# Designing a minibinder against a tail assembly chaperone

The target was a tail assembly chaperone: MSETAPEEIPTVSYQDPDTGEVHTRPMTEDEIARMRKEETVDTLRTQADEAIAYLDARIDLCLLFMGNPAPTPEQTAEQIKVLSDLSAYSAGTLKRLIVVLGELTRRPVGLW

The starting binder was: MSKEEKKKKLAEKVDESYDSKIEIIKTLMKEAKPDDPEDLELIKKLGNQLIKNAKVEKEILKYLIEKAN

This is the structural model for those sequences.
């Protein structure tokens, strides 16, 4: 995100219901903030699908390991790494859930 | 405390910890009631994945405790 003011101010257009004429005005700061919030939520939706795929792959490795009746010490060490990775990525996914809940329910994000 | 008693106590703590985490996640999902179906779907996806993770993590950790030694 650029820290400088945008070169262009986003605008909104609307049609006069009586005349049919299209009018354009600059977005208010509240409208800009809402637009930015919607963009953030859309990004989170995309990231959620990627996170789910990553986590499901690790879950499958865990289930495969637990079905092995005689794992070698090397297989066990590798599985501990998989568990550590699953746990770390799960913490990131919980953070994503908390951010989504903050965006959708508390509306703290408009002018924060 | 015997080695077997320590393993059992540790497994019980693992159960309690993950079951509490699952309950918290379920509560968060229940309390968030967005009107937009796409937002509800996002919360469901993330919450359900976290519950799935917690269940698998619980079972593999208990399995490793059982196999210790």
């Amino acid at each position: 995100m650029s820290e400088t003011a945008p070169e262009e101010i986003p605008t909104v257009s609307y049609q006069d219901p009586d005349t049919g004429e299209v009018h354009t005005r600059p977005m208010t700061e509240d409208e800009i903030a809402r637009m930015r919030k919607e963009e953030t939520v859309d990004t989170l939706r995309t990231q959620a699908d990627e996170a789910i795929a990553y986590l499901d792959a690790r879950i499958d490795l865990c289930l495969l390991f637990m079905g092995n009746p005689a794992p070698t010490p090397e297989q066990t060490a590798e599985q501990i790494k998989v568990l550590s990775d699953l746990s770390a990525y799960s913490a990131g996914t919980l953070k994503r859930l908390i951010v989504v809940l903050g965006e959708l329910t508390r509306r703290p994000v408009g002018l924060w | 405390m015997s080695k077997e008693e320590k393993k059992k106590k540790l497994a019980e703590k693992v159960d309690e910890s993950y079951d509490s985490k699952i309950e918290i996640i379920k509560t968060l999902m229940k309390e968030a009631k967005p009107d937009d179906p796409e937002d509800l779907e996002l919360i469901k996806k993330l919450g359900n994945q976290l519950i799935k993770n917690a269940k698998v993590e619980k079972e593999i950790l208990k399995y490793l405790i059982e196999k210790a030694n």

All structures and outcomes here were computed rather than measured, so read each effect on binding as a prediction.

## 1. Asp39 to Ala

With the binder's Asp39 changed to Ala, the target was predicted to be engaged better than by the starting design. Asp39, in the binder's second helix, had formed a salt bridge with target Arg45 and rested against Leu104. Ala only grazed target Val41, Leu44 and Leu104, while binder Pro34 picked up Leu104. Some packing was lost elsewhere, so the contacts did not readily explain the gain. This candidate became the parent sequence.

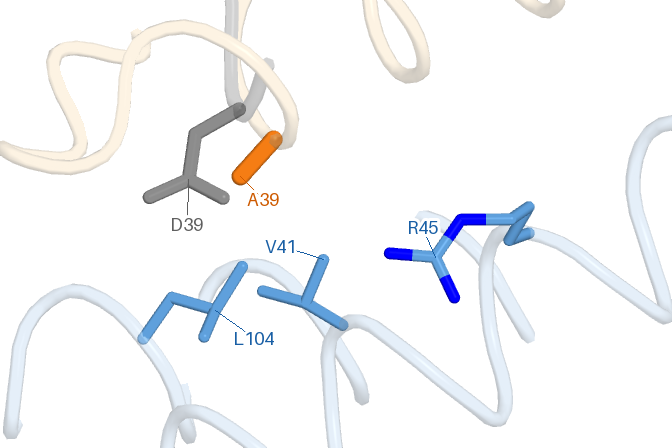
Asp39 to Ala, with the old side chain gray, the new one orange, and target Val41, Arg45 and Leu104 blue. Dashes in these pictures mark polar contacts in a single prediction; some don't hold up in repeat predictions, and the text doesn't count them.

## 2. Asn53 to Pro

For the binder carrying Asn53 to Pro, predicted association was strongly disfavored relative to the parent sequence. Asn53 had touched target Leu55 and Leu86 and hydrogen-bonded to Ser90, whereas this candidate could not be placed reliably on the target. Proline lacks a backbone amide hydrogen and probably disrupted the middle of the second helix.

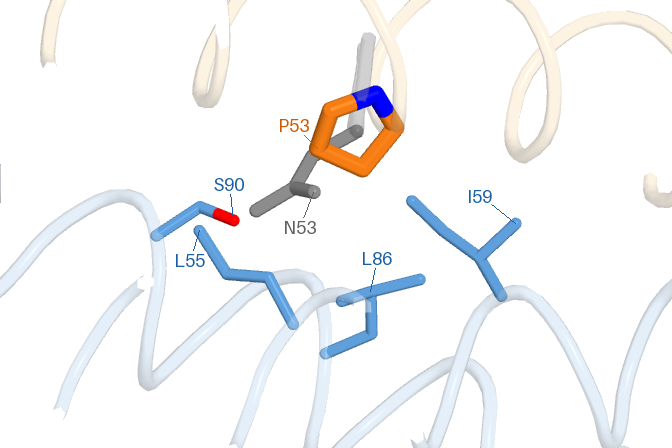
Asn53 to Pro, with target Leu55, Ile59, Leu86 and Ser90.

## 3. Glu57 to Lys

Glu57 to Lys, one helical turn further along, yielded a looser predicted binder. Like Glu, Lys lay against target Leu83, Leu86 and Ser87 and hydrogen-bonded to Ser90, but it missed the hydrogen bond to Ser87. That loss may have contributed, and the substitution was dropped.

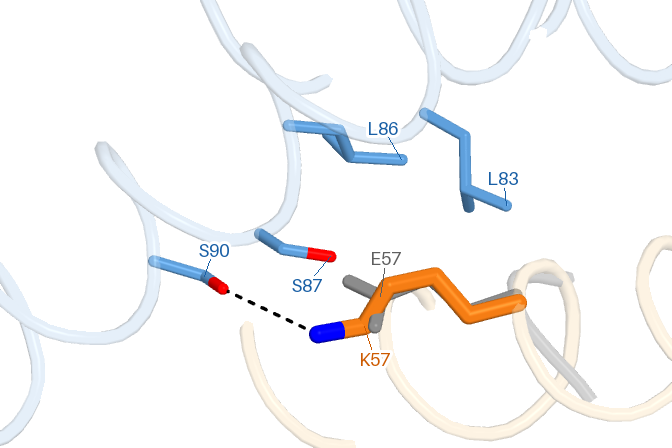
Glu57 to Lys, with target Leu83, Leu86, Ser87 and Ser90.

## 4. Ala32 to Met

When the binder took on Ala32 to Met, the result was a large loss of predicted binding. Ala32 sat in the loop between the binder's helices, against target Leu101. The candidate gave no trustworthy bound arrangement, perhaps because a space suited to a methyl group could not hold a long side chain.

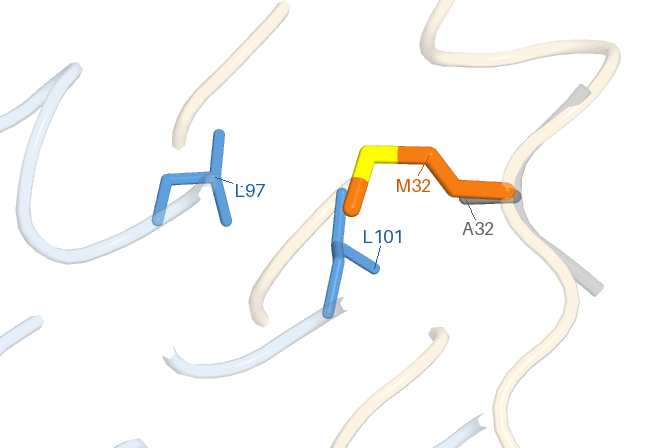
Ala32 to Met, overlaid on the parent's pose, with target Leu97 and Leu101.

## 5. Leu28 to Gln

Once the binder acquired Leu28 to Gln, the complex was expected to be far less stable. Leu28 had reached from the first helix to target Ile98 and Leu101. With Gln, the binder's placement became uncertain. A polar amide was probably a poor match for those hydrocarbon side chains, which offer no hydrogen bonds to replace those with water.

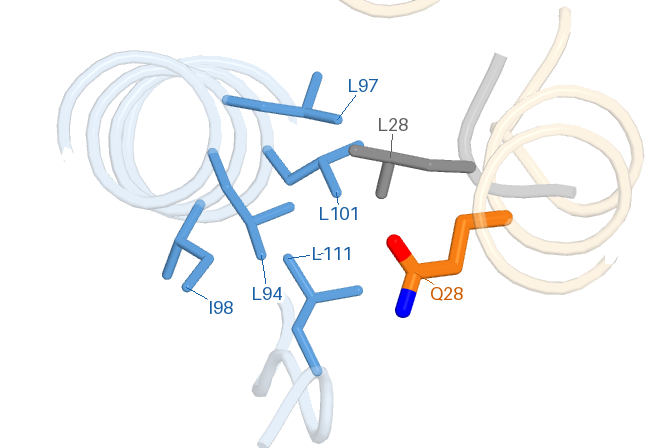
Leu28 to Gln, with target Leu94, Leu97, Ile98, Leu101 and Leu111.

## 6. Glu57 to Ala

Introduced into this parent sequence, Glu57 to Ala was a major setback for predicted binding. Ala could neither supply Glu's hydrogen bonds to target Ser87 and Ser90 nor reach as far toward Leu83 and Leu86. The interface may have depended on those contacts at this stage, as no dependable model of the complex emerged.

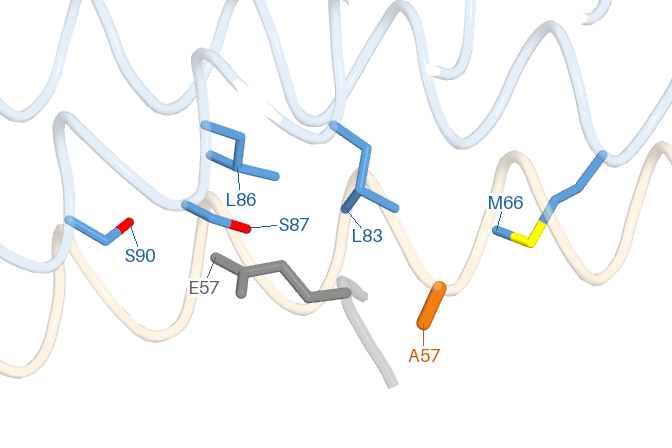
Glu57 to Ala, overlaid on the parent's pose, with target Met66, Leu83, Leu86, Ser87 and Ser90.

## 7. Ile60 to Asn

With Ile60 to Asn in place, modeled engagement of the target was far better than for the parent sequence. Ile60, late in the second helix, had leaned on target Cys62, Met66, Gln79 and Leu83. Asn stayed against Cys62 and Met66 and added hydrogen bonds to Gln79 and the backbone of Cys62, plausibly satisfying polar groups that Ile could only cover.

Elsewhere, binder Ile25 met target Leu94, and binder Asn53 and Lys67 bonded to the target backbone at Leu55 and Pro69, respectively, although Asn53 let go of target Ser90. This candidate became the parent sequence.

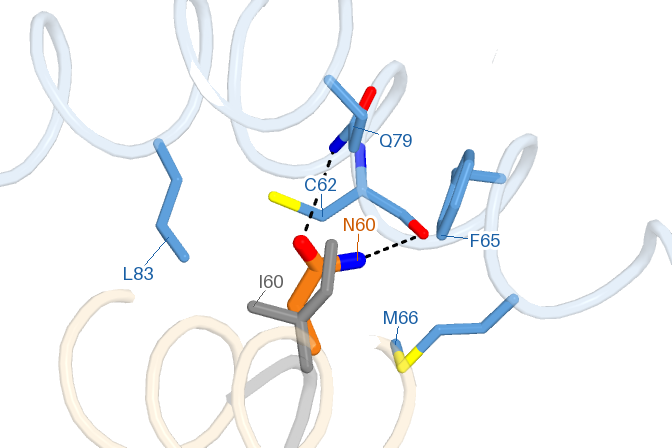
Ile60 to Asn, with target Cys62, Phe65, Met66, Gln79 and Leu83.

## 8. Asn53 to Asp

For the candidate carrying Asn53 to Asp, computed association was on par with the parent sequence. Asp stayed against target Leu55 but exchanged Asn's hydrogen bond to that residue's backbone for one to Ser90. Similar size and polarity probably made this an even trade. Asn53 was retained.

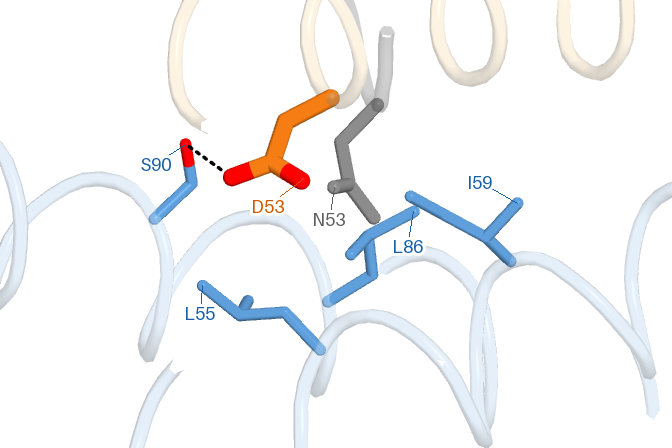
Asn53 to Asp, with target Leu55, Ile59, Leu86 and Ser90.

## 9. Glu38 to Lys

Glu38 to Lys, applied near the start of the second helix, gave a weaker binder in the prediction. Glu38 had touched target Val41 and formed a salt bridge with Arg45, whereas Lys only brushed Arg45. Replacing an opposite charge with a like one was the likely cost, and Glu38 stayed.

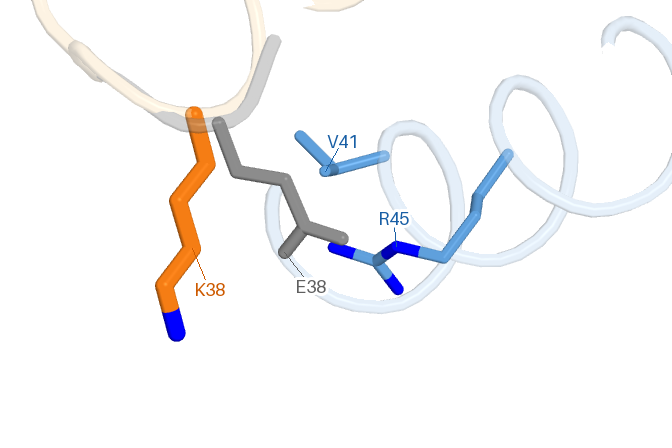
Glu38 to Lys, with target Val41 and Arg45.

## 10. Asn53 to Ile

Changing Asn53 to Ile resulted in a large loss of computed binding. Ile kept the contacts with target Leu55, Ile59 and Leu86, but could not hydrogen-bond to the Leu55 backbone. Binder Glu57 also lost hold of target Leu83 and Ser90, suggesting that the branched, nonpolar side chain disturbed its surroundings.

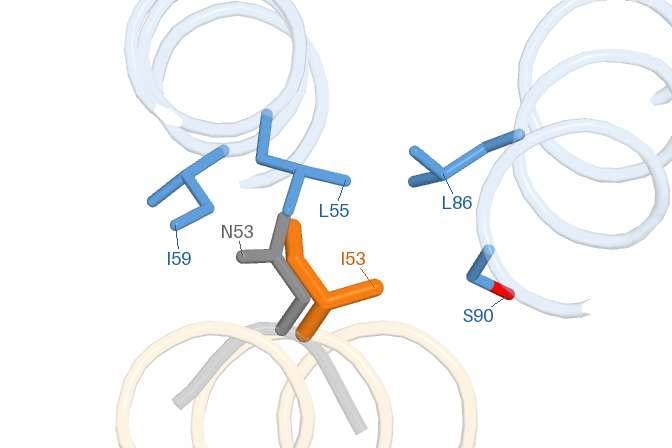
Asn53 to Ile, with target Leu55, Ile59, Leu86 and Ser90.

## 11. Asn53 to His

After the binder acquired Asn53 to His, the modeled complex was much less stable. His touched the same target residues as Asn but bonded to Ser90 instead of the Leu55 backbone. Asp had made that exchange without penalty, so the bulk of the ring was the likelier problem.

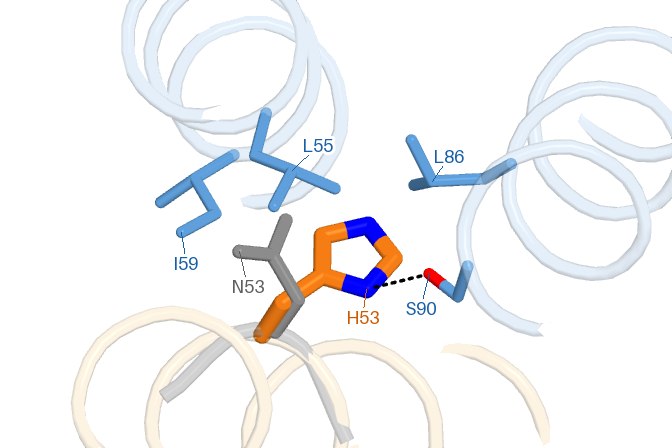
Asn53 to His, with target Leu55, Ile59, Leu86 and Ser90.

## 12. Leu46 to Ala

Introduced into the second helix, Leu46 to Ala was a severe setback for predicted binding. Leu46 had spanned target Ala48, Ile52 and Thr93, while Ala made only slight contact with Leu97. Binder Leu28 also came away from target Leu97 and Ile98. The shorter side chain probably left the hydrophobic center of the interface underfilled.

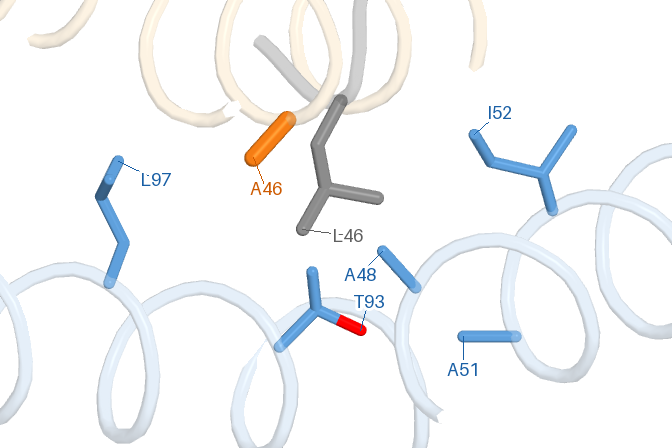
Leu46 to Ala, with target Ala48, Ala51, Ile52, Thr93 and Leu97.

## 13. Asn60 to Thr

With Asn60 to Thr in place, the target was predicted to be engaged less well than by the parent sequence. Thr sat against target Cys62 and Leu83 but made neither of Asn's hydrogen bonds. Polarity alone seemed insufficient, perhaps because the hydroxyl lacked the amide's reach to Gln79 and the Cys62 backbone.

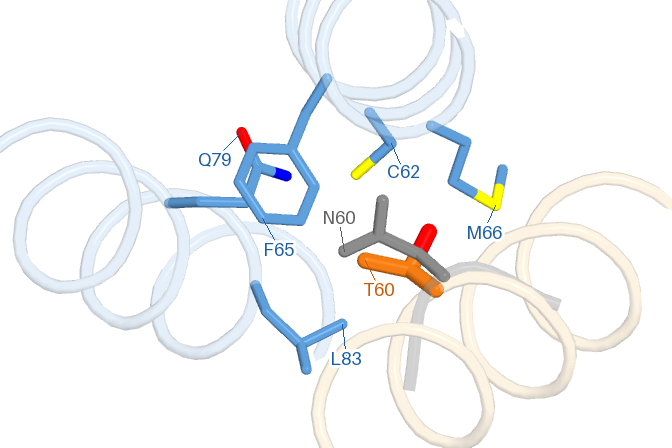
Asn60 to Thr, with target Cys62, Phe65, Met66, Gln79 and Leu83.

## 14. Glu57 to Ala

For the binder carrying Glu57 to Ala, now alongside Asn60, predicted association was about level with the parent sequence. Ala lost the hydrogen bond to target Ser90 and scarcely reached Leu83 and Leu86. The same substitution had been very costly in candidate 6, so the anchoring from Asn60 may have made these contacts dispensable. It was not carried forward.

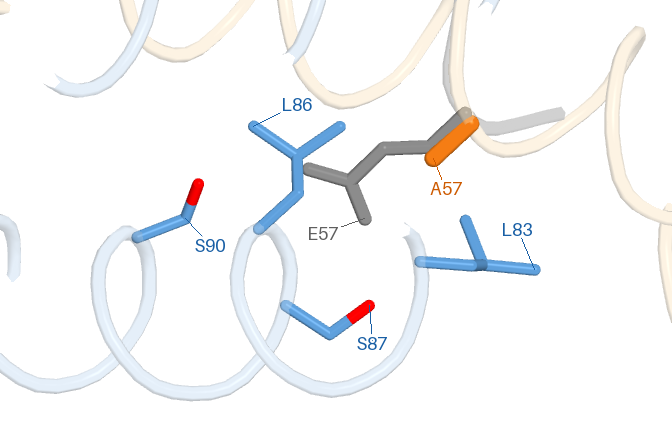
Glu57 to Ala, with target Leu83, Leu86, Ser87 and Ser90.

## 15. Leu50 to Gln

Leu50 to Gln, in the middle of the second helix, yielded a looser modeled binder. Leu50 had nestled against target Ser90, Thr93 and Leu94. Gln kept Leu94 and hydrogen-bonded to Ser90's side chain and backbone, but binder Ile25, Leu28 and Leu46 each lost a hydrophobic contact. The new bonds apparently did not repay that loss.

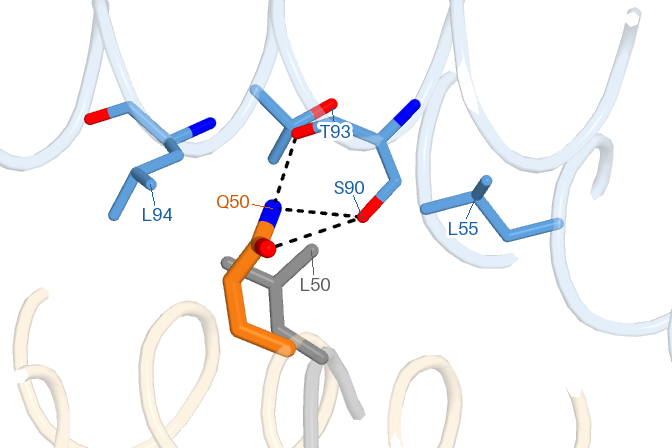
Leu50 to Gln, with target Leu55, Ser90, Thr93 and Leu94.

## 16. Glu57 to Arg

When the binder took on Glu57 to Arg, the result was an improvement in predicted binding. Arg still lay along target Leu83 and Leu86, but hydrogen-bonded to Ser87 rather than Ser90. Binder Leu46 gained target Leu97, while some other packing was lost. Since Lys had fared poorly, albeit in an earlier parent, Arg's reach and bonding geometry seemed a better explanation than charge alone. This candidate became the parent sequence.

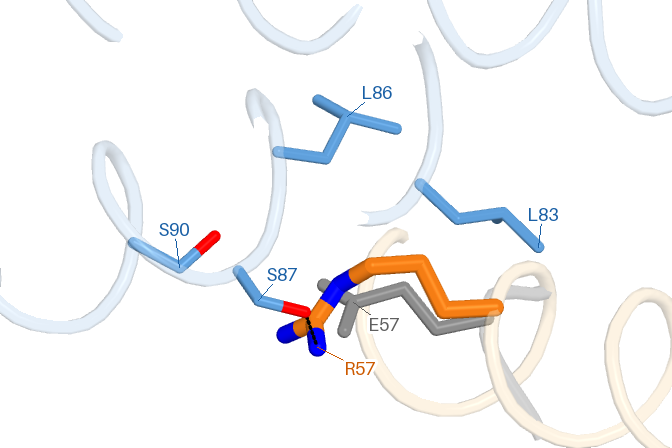
Glu57 to Arg, with target Leu83, Leu86, Ser87 and Ser90.

## 17. Leu50 to Gly

Once the binder acquired Leu50 to Gly, the complex was expected to be far less stable. Leu50 had been touching target Leu55, Ser90 and Thr93, and Gly held no lasting contact with the target. It probably left a cavity, and its flexibility may also have weakened the helix.

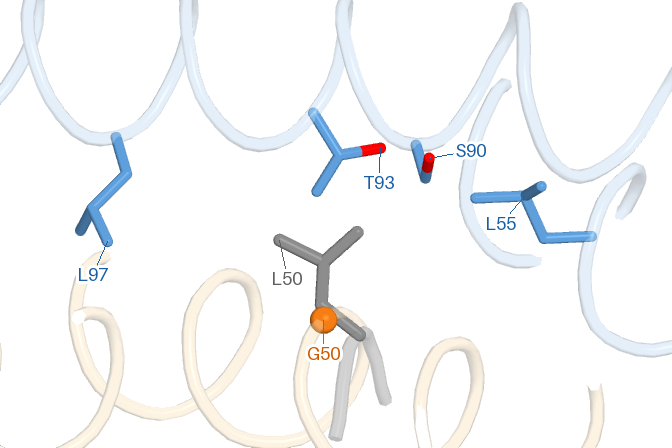
Leu50 to Gly, with target Leu55, Ser90, Thr93 and Leu97.

## 18. Tyr63 to Phe

Introduced near the binder's C-terminus, Tyr63 to Phe was neutral for predicted binding. Both rings rested on target Phe65 and Met66, and only Tyr's hydrogen bond to the backbone of target Asn68 disappeared. The hydroxyl thus seemed to add little, though Tyr63 was kept.

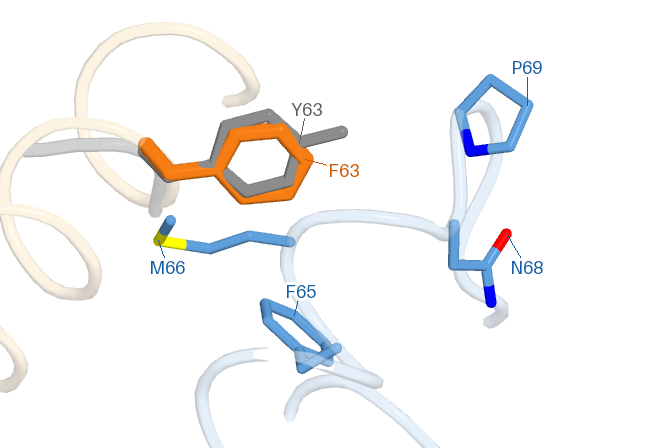
Tyr63 to Phe, with target Phe65, Met66, Asn68 and Pro69.

## 19. Glu59 to Met

With Glu59 to Met in place, the target was predicted to be engaged about as well as by the parent sequence. Either side chain reached from the second helix to target Met66 alone, which suggested a peripheral position where charge mattered little. Glu59 remained.

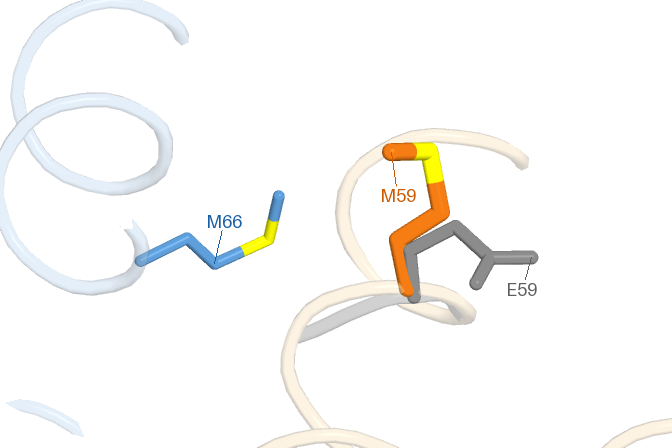
Glu59 to Met, with target Met66.

## The resulting design and what the target wants

The best design was candidate 16, which combined Asp39 to Ala, Ile60 to Asn and Glu57 to Arg and was predicted to bind far better than the start, with a confidently modeled interface.

Its sequence was: MSKEEKKKKLAEKVDESYDSKIEIIKTLMKEAKPDDPEALELIKKLGNQLIKNAKVRKENLKYLIEKAN

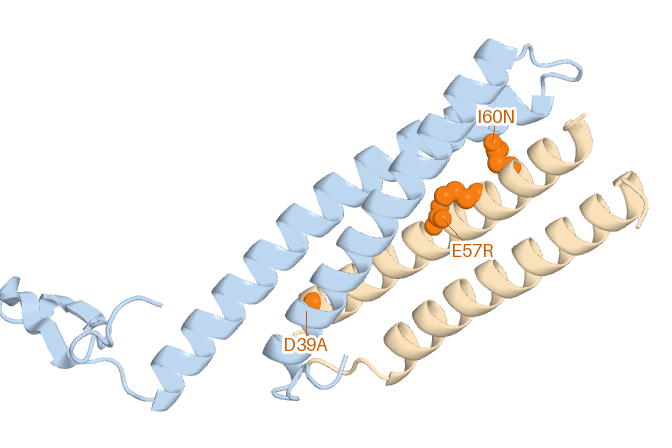
The final complex, with the target pale blue, the binder pale orange, and binder Ala39, Arg57 and Asn60 as orange spheres.

The predictions favored a hydrophobic center, with binder Leu28, Leu46 and Leu50 against the target's helical surface around Ala48, Leu55, Thr93, Leu97 and Leu101. Around it they favored well-fitted polar groups on the binder: Asn60 for target Cys62 and Gln79, a compact Asn or Asp at 53, Arg57 for target Ser87, and an acidic Glu38 for target Arg45. Small Ala suited binder positions 32 and 39, while 63 accepted Tyr or Phe and 59 accepted Glu or Met.

They argued against shrinking Leu46 or Leu50, making Leu28 or Leu50 polar, and placing Met at 32, Lys at 38, Ile or Thr at 60, or Pro, Ile or His at 53. Binder position 57 depended on context, tolerating Ala only once Asn60 was present.